# Designing a nanobody against dihydrodiol dehydrogenase

The target was dihydrodiol dehydrogenase from Actinomycetes, possibly only one domain of it.

Target sequence: MKPVGEPITVANEFTEVVVQRVDTRNGSRLLITAPRTGQSISLDALEVEALTWQNPRTLAAMVGNSRAPLLPDEPEGRDDGLA

Starting nanobody, numbered sequentially like the target: QVQLQESGGGLVQAGGSLRLSCAASGISIEDATAAWYRQTPGKQRERIAIINPVGLTWYVDSVKGRFTISRDDAKNTMYLQMNSLIPEDTAVYYCNLKAETPDGISSFWGRGTQVTVSS

Predicted complex (target, then binder):
């Protein structure tokens, strides 16, 4: 993936995220990096559009469970962050 | 099967330098976020440096200016250059790779390499 333009930082007193447009062979994506947790994800246009359909309750559920996806990972591959 | 293998650890005098390497096999690091963690006995593992897929980096304050994380996607390897080492840097250092799979983000860990800084 190739970066396009300057990264954008969105932050408050609790956390920071850096958003960067990237180009791939299959189109533009948003790369979102959370430095404090070491998490990143790249979202395509459909995934970003899906956020515009969410409501405050859906987003609050995601924030309240921010260390795990709403649909859990496969059981045999789970990493809980302990050695 | 994914493996991460750290190397380059050892004993060094205060003020010295070490370069840690983390070679990945069974997965490409190209589109993944990579990190270095360290752990001392009796404490939680601390994430000290992160590099994202496009090369942006972040560091905890205690290592900023002394440590540099880098990646070489062609060699499928990430690095930690450690300069101006102090005894407080003594720890087991782990590399970590967070990569997308069809089922979500998977986290992969190396076995760790000991770094000991003598005064």
């Amino acid at each position: 993936m190739k970066p396009v333009g300057e990264p954008i930082t969105v932050a408050n007193e609790f956390t920071e995220v850096v958003v960067q447009r990237v180009d791939t062979r299959n189109g533009s994506r948003l790369l979102i990096t959370a430095p404090r947790t070491g998490q990143s994800i790249s979202l395509d246009a459909l995934e970003v559009e899906a956020l515009t359909w969410q409501n405050p309750r859906t987003l609050a559920a995601m924030v309240g469970n921010s260390r795990a996806p709403l649909l859990p990972d496969e059981p045999e591959g789970r990493d809980d962050g302990l050695a | 099967q994914v493996q991460l293998q750290e190397s380059g650890g050892g004993l060094v005098q205060a003020g010295g330098s070490l370069r840690l390497s983390c070679a990945a096999s069974g997965i490409s690091i190209e589109d993944a976020t990579a990190a270095w963690y360290r752990q001392t006995p009796g404490k939680q593992r601390e994430r000290i440096a992160i590099i994202n897929p496009v090369g942006l980096t972040w560091y905890v304050d205690s290592v900023k200016g002394r440590f540099t994380i880098s990646r070489d996607d062609a060699k499928n390897t990430m690095y930690l250059q450690m300069n101006s080492l102090i005894p407080e840097d003594t720890a087991v250092y782990y590399c970590n790779l967070k990569a997308e799979t069809p089922d979500g983000i998977s986290s992969f860990w190396g076995r760790g390499t000991q770094v000991t800084v003598s005064s």

All structures and binding outcomes here were computed, and none was tested by experiment.

## The binder's CDR loops

The first mutant combined Thr33His in CDR1, Ile50Tyr in CDR2 and Asp103Asn in CDR3, and it ranked far worse than the starting design. Binder Thr33 had hydrogen-bonded to target Ser40 and Ile50 had rested against target Pro35 and Gly38, while Asp103 had only grazed target Asp73. The mutant could not be placed reliably on the target. The larger rings at 33 and 50 may have crowded the interface, but no substitution could be blamed individually. The starting design remained the parent sequence.

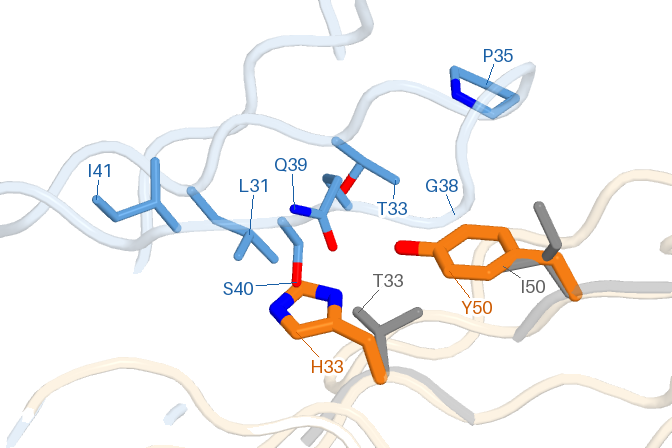
Binder Ile50Tyr and Thr33His are overlaid on the parent's pose near target Pro35, Gly38 and Ser40, with old side chains gray, new ones orange and target residues blue. Each close-up shows one of several predicted models, with close polar atoms joined by dashes; the description keeps to bonds found in a majority of the models.

Leu56Met in CDR2, together with Glu100Gln and Ile105Phe in CDR3, was expected to help. Leu56 had lain against target Pro7, and the longer, flexible methionine also reached target Val18 and Gln20. Glu100 had scarcely met target Ser42, whereas the neutral glutamine packed against target Ile41. Phe105 leaned on target Gln39, where isoleucine had only brushed target Ser40 and Asp73. Closer packing at any of these sites could have explained the gain, and all three substitutions entered the parent sequence.

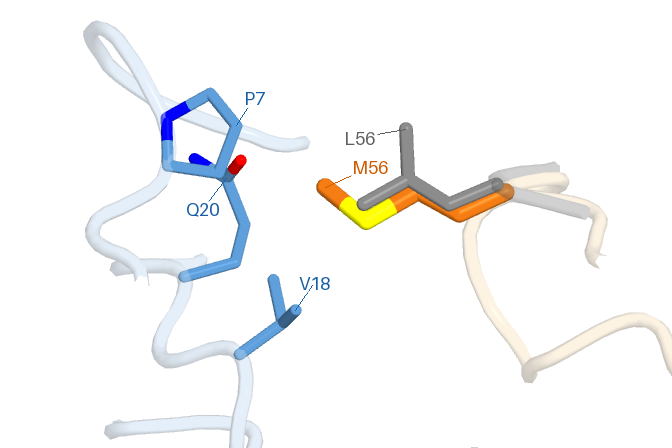
Binder Leu56Met is shown with target Pro7, Val18 and Gln20.

Asp103Tyr, in CDR3, was predicted to bind more tightly and was also carried forward. The aspartate had made no lasting contact in this parent. Tyrosine packed against target Glu74 and Glu76, and its backbone hydrogen-bonded to that of Glu74. Replacing a negative charge with a broad, neutral ring plausibly suited this acidic loop.

Contacts also shifted elsewhere. Binder Asp31 gained a hydrogen bond to the backbone of target Met1, and framework Arg47 gained one to the backbone of target Thr37, while binder Thr33 lost its bond to target Ser40. Phe105 left target Gln39 and now lay against target Ile41, with a backbone hydrogen bond to target Asp73.

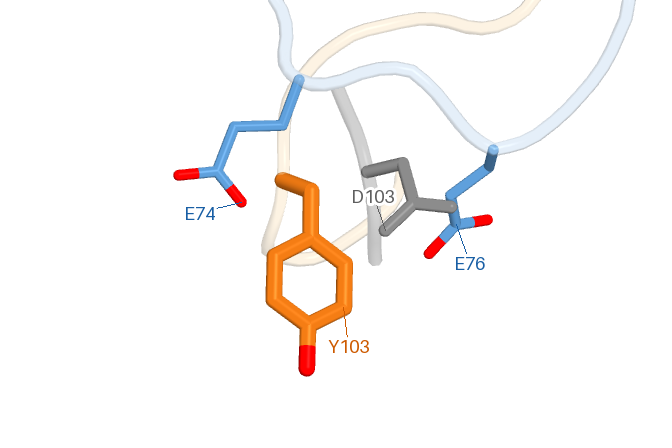
Binder Asp103Tyr is shown with target Glu74 and Glu76, the old binder overlaid on the new pose.

## CDR2 beside target Leu31 and Thr33

Pro53Tyr was strongly disfavored by the calculation. The proline had nestled against target Met1 and Leu31, and with tyrosine no dependable binding arrangement emerged. Proline is compact and restricts the backbone, so the substitution may have both loosened the CDR2 turn and overfilled a small hydrophobic site.

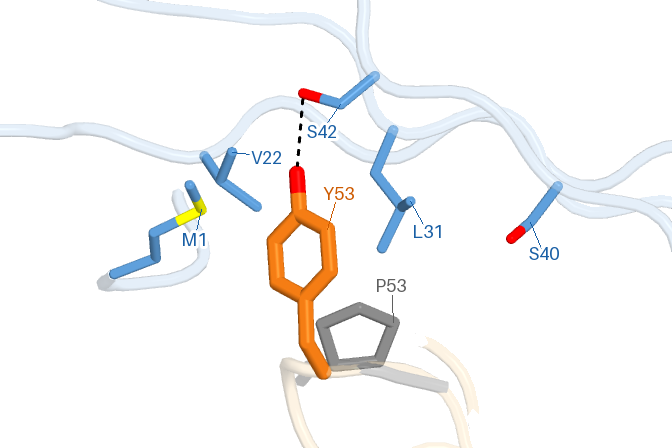
Binder Pro53Tyr is shown with target Met1, Val22, Leu31, Ser40 and Ser42.

A mutant carrying Asn52Lys and Val54Pro in CDR2 and Phe105Glu in CDR3 ranked far worse. In the parent, Asn52 hydrogen-bonded to target Thr33, Val54 packed against target Met1, Pro3 and Leu31, and Phe105 covered target Ile41. The mutant's position on the target was uncertain. A long charged chain at 52, a constrained backbone at 54 and an acid near target Asp73 were all possible causes.

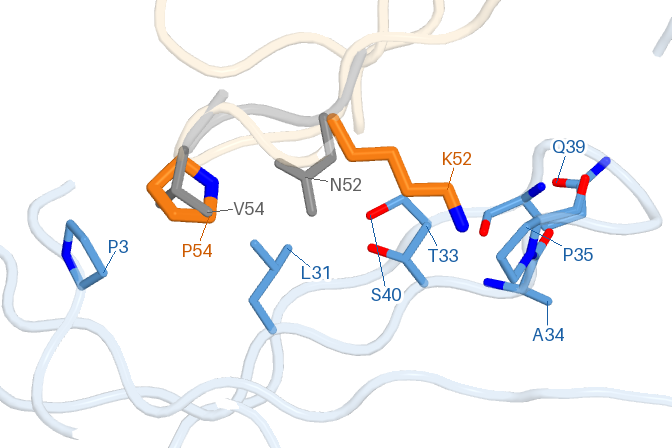
Binder Val54Pro and Asn52Lys are overlaid on the parent's pose near target Pro3, Leu31 and Thr33.

## The flanks of CDR3 and CDR1

Ser107Asn, late in CDR3, was predicted to be harmless but no improvement. Serine had made only glancing contact with target Asp79, and asparagine found no steady partner. The position appeared peripheral, and the parent sequence kept its serine.

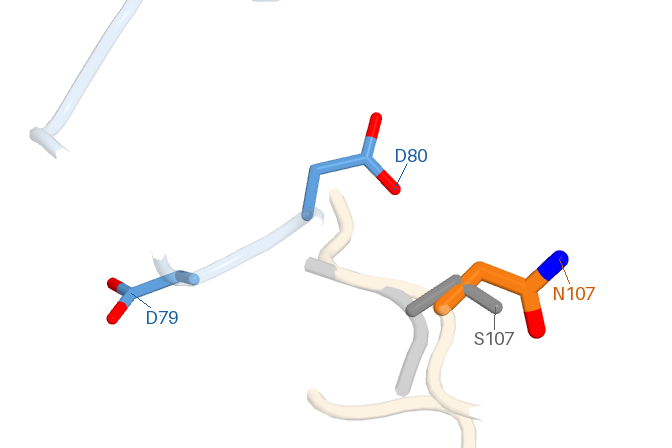
Binder Ser107Asn is shown with target Asp79 and Asp80.

The CDR1 substitution Asp31Val was expected to hurt. Aspartate had packed against target Met1 and hydrogen-bonded to its backbone, whereas valine, whose side chain cannot accept a hydrogen bond, held no persistent contact. Binder Thr33 regained its bond to target Ser40, but this evidently did not compensate, and the substitution was dropped.

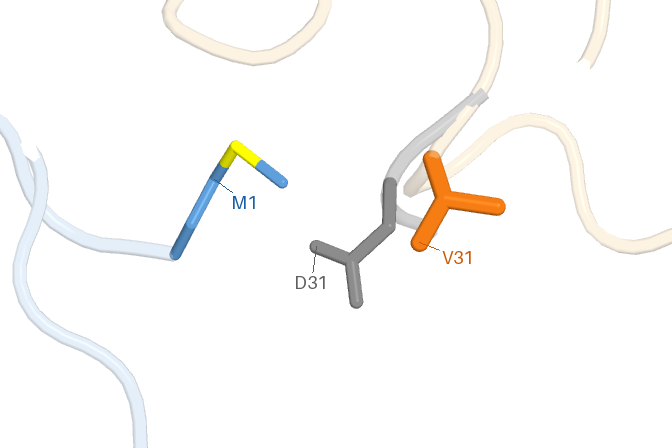
Binder Asp31Val is shown with target Met1.

## CDR3 and the target's acidic loop

The next mutant joined Val54Gly in CDR2 to Gln100Asn and Tyr103Arg in CDR3, and was predicted to bind more weakly. Lacking a side chain, Gly54 only skimmed the patch around target Pro3 and Leu31 that valine had filled. Gln100 had been hydrogen-bonded to the backbone of target Ser42, a bond the shorter asparagine did not make. Arg103 kept the backbone pairing with target Glu74 and added a bond to the backbone of target Pro75, but no longer packed against Glu74. The losses could not be ranked against one another.

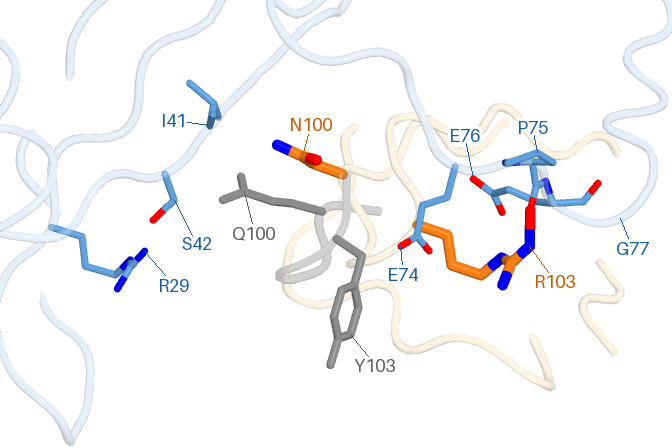
Binder Tyr103Arg and Gln100Asn are shown with target Ile41, Ser42, Glu74, Pro75 and Glu76.

Glu30Leu in CDR1, combined with Gln100Leu and Tyr103Arg, ranked far worse. Glu30 had been only marginally in touch with target Met1, and neither new leucine made a stable contact. The bond from position 100 to target Ser42 was gone, as expected for a nonpolar side chain. Arg103 now merely brushed target Asp73 and Glu74, and binder Asp31 let go of target Met1. The pattern suggested a broad loosening rather than one local defect.

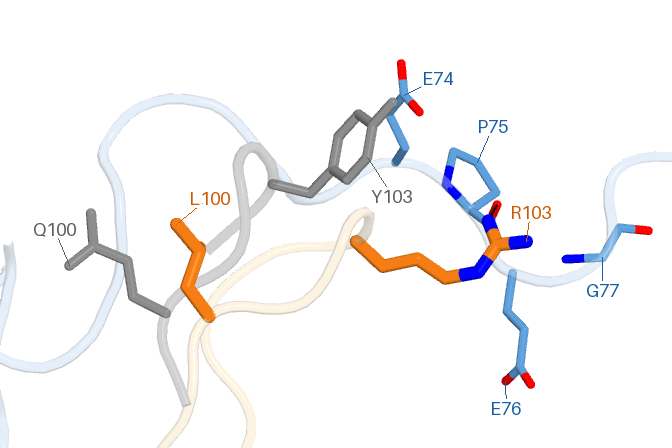
Binder Tyr103Arg and Gln100Leu are shown with target Glu74, Pro75 and Glu76, the old binder overlaid on the new pose.

Phe105Val was predicted to be harmful. Valine lost both the packing against target Ile41 and the backbone bond to target Asp73, retaining only faint contacts with target Gln39 and Asp79. It was probably too small to bridge the target's strand and loop as phenylalanine had. The bonds from binder Asp31 to target Met1 and from binder Arg47 to target Thr37 also disappeared.

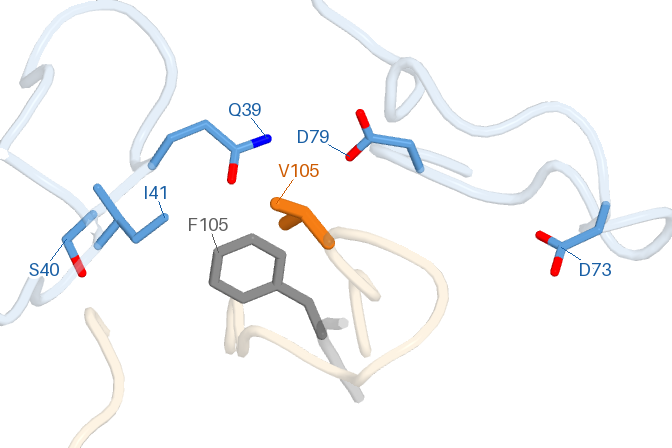
Binder Phe105Val is shown with target Gln39, Ser40, Ile41, Asp73 and Asp79.

Tyr103Arg on its own was disfavored by the calculation. Arginine preserved the backbone pairing with target Glu74 and the packing against target Glu76, but gave up tyrosine's packing against Glu74. Binder Asp31 and Arg47 again lost their bonds to target Met1 and Thr37. A positive charge might have seemed a natural match for these glutamates, yet no salt bridge appeared. The ring's fit apparently mattered more than opposite charge, and Tyr103 stayed.

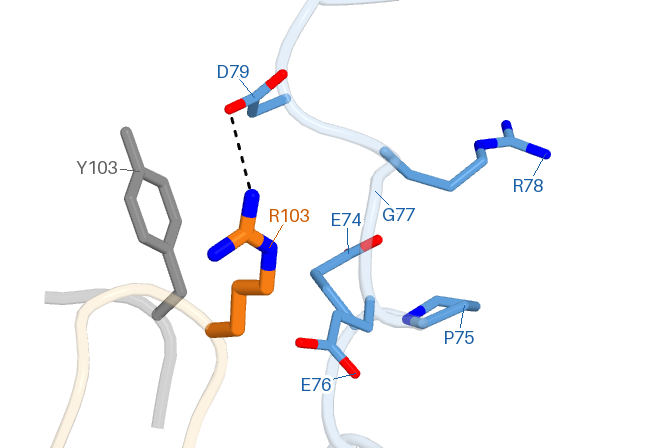
Binder Tyr103Arg is shown with the target loop from Glu74 to Asp79.

## CDR2 across the target's strands

Together, Asn52Ser, Pro53Val and Val54Leu were expected to hurt severely. The original residues had supplied the hydrogen bond to target Thr33 and the packing around target Met1, Pro3 and Leu31. No credible complex was obtained for the mutant. Although each change was chemically modest, their combination may have reshaped a closely fitted turn.

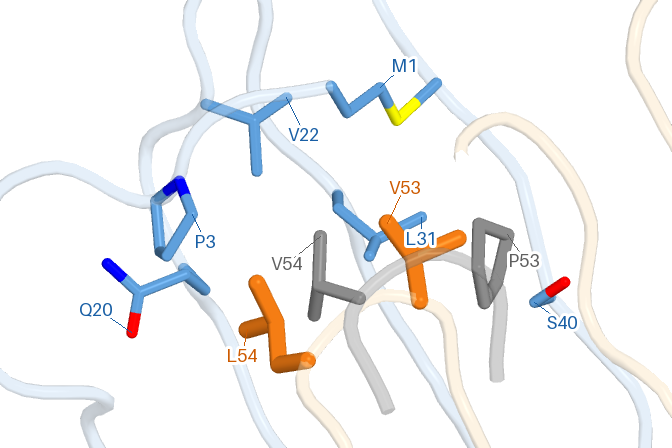
Binder Val54Leu and Pro53Val are shown with target Met1, Pro3, Val22 and Leu31.

Trp58Pro also ranked far below the parent sequence. The tryptophan had spread across target Val18, Thr33 and Pro35, and the mutant had no well-defined docking position. Proline removed a large aromatic surface and could also have distorted the binder's own strand, so lost packing was not the only possible explanation.

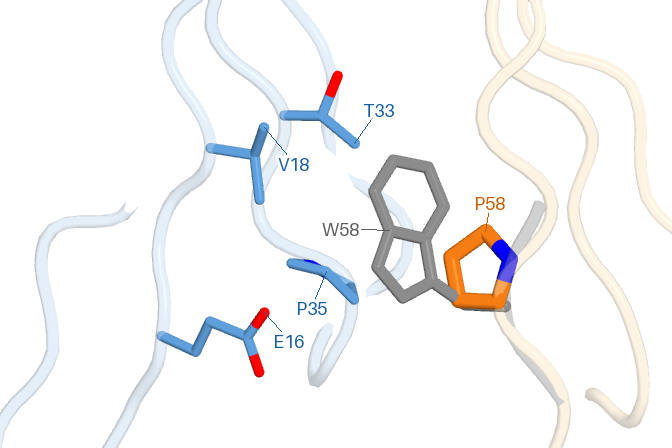
Binder Trp58Pro is overlaid on the parent's pose near target Glu16, Val18, Thr33 and Pro35.

With Ile50Arg, binding was predicted to be much weaker. Isoleucine had sat against target Pro35 and Gly38, a turn offering no charged partner at those positions. With arginine, the complex could not be modelled with confidence. The site probably had little room for a long, charged side chain, a reading consistent with the earlier mutant containing the bulky Tyr50.

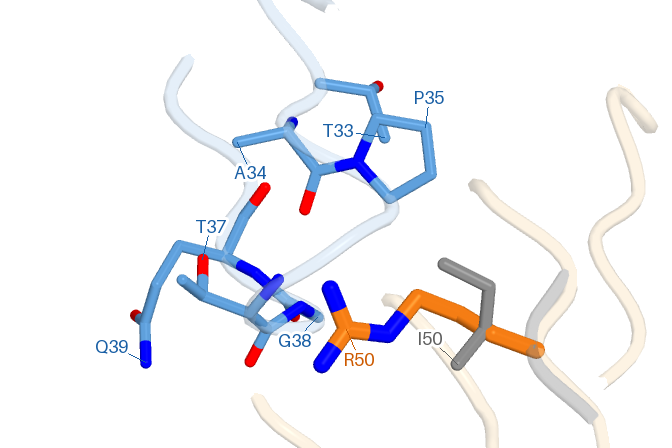
Binder Ile50Arg is overlaid on the parent's pose near target Thr33, Pro35, Thr37 and Gly38.

## CDR3 beside target Glu76 and Gln39

Thr101His was favored by the calculation and joined the parent sequence. Threonine had hardly reached target Glu76, whereas histidine packed against both target Pro75 and Glu76. Its flat, polar ring seemed to extend the contact that Tyr103 made with the same loop, without disturbing other contacts.

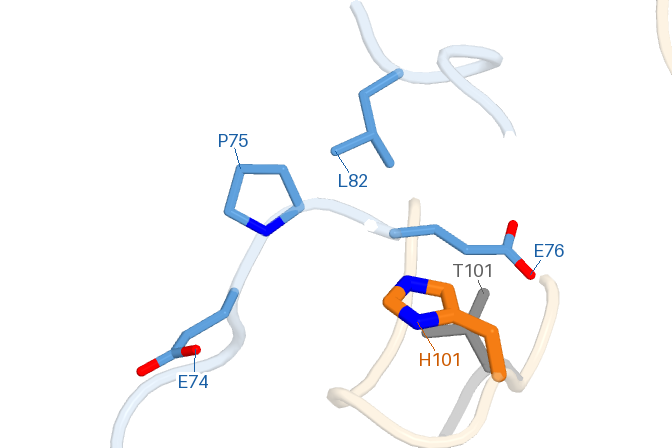
Binder Thr101His is shown with target Glu74, Pro75, Glu76 and Leu82.

Lys98Tyr, near the base of CDR3, ranked far worse and was discarded. Like lysine, tyrosine hydrogen-bonded to target Gln39, and it added packing against target Gln39 and Ser40, so the local contacts did not explain the result. Farther away, binder Asp31 lost its bond to target Met1, and binder Arg47 lost its hold on target Thr37 and Gly38. The stiff ring may have nudged the whole binder out of position.

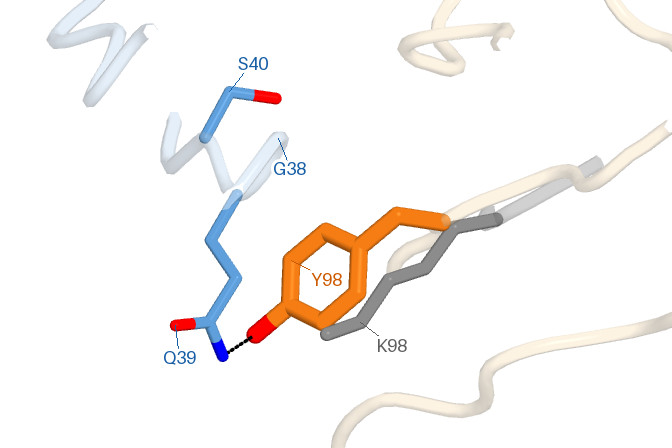
Binder Lys98Tyr is shown with target Gly38, Gln39 and Ser40.

## What the target wants from a binder

The best design carried Leu56Met, Glu100Gln, Thr101His, Asp103Tyr and Ile105Phe. It ranked far better than the start, although its predicted interface was only moderately confident.

Final nanobody: QVQLQESGGGLVQAGGSLRLSCAASGISIEDATAAWYRQTPGKQRERIAIINPVGMTWYVDSVKGRFTISRDDAKNTMYLQMNSLIPEDTAVYYCNLKAQHPYGFSSFWGRGTQVTVSS

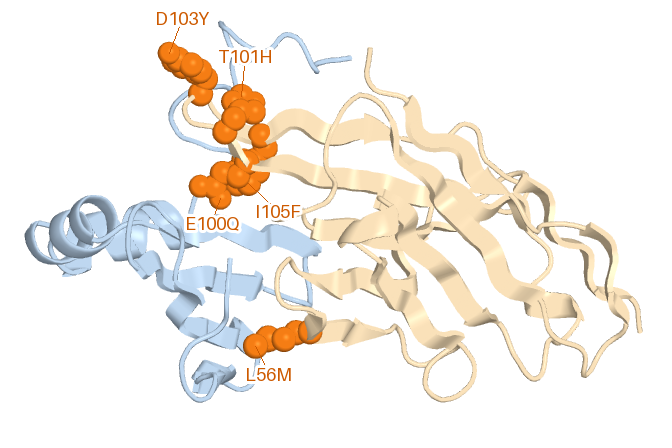
The final complex is shown with the target pale blue, the binder pale orange and the side chains that differ from the start as orange spheres.

On the target's strands and neighboring turns, the predictions favored preserving the close fit of CDR2: compact, nonpolar residues at binder positions 50, 53 and 54, asparagine at 52 for target Thr33, and tryptophan at 58. Met56 extended this packing, though it was never tested alone. Around it, the favored design kept polar side chains for hydrogen bonds, with binder Asp31 reaching target Met1, Arg47 reaching Arg36 and Thr37, Lys98 reaching Gln39, and Gln100 reaching Ser42.

Along the target's acidic loop, from Asp73 to Glu76, the predictions favored rings in CDR3: histidine at 101, tyrosine at 103 and phenylalanine at 105, the last also covering target Ile41. They disfavored bulky replacements at 50, 53 and 98, proline at 58, valine at 31 or 105, and arginine at 103. Nor was an added contact enough in itself, since the bond from binder Thr33 to target Ser40 repeatedly returned in mutants that ranked worse.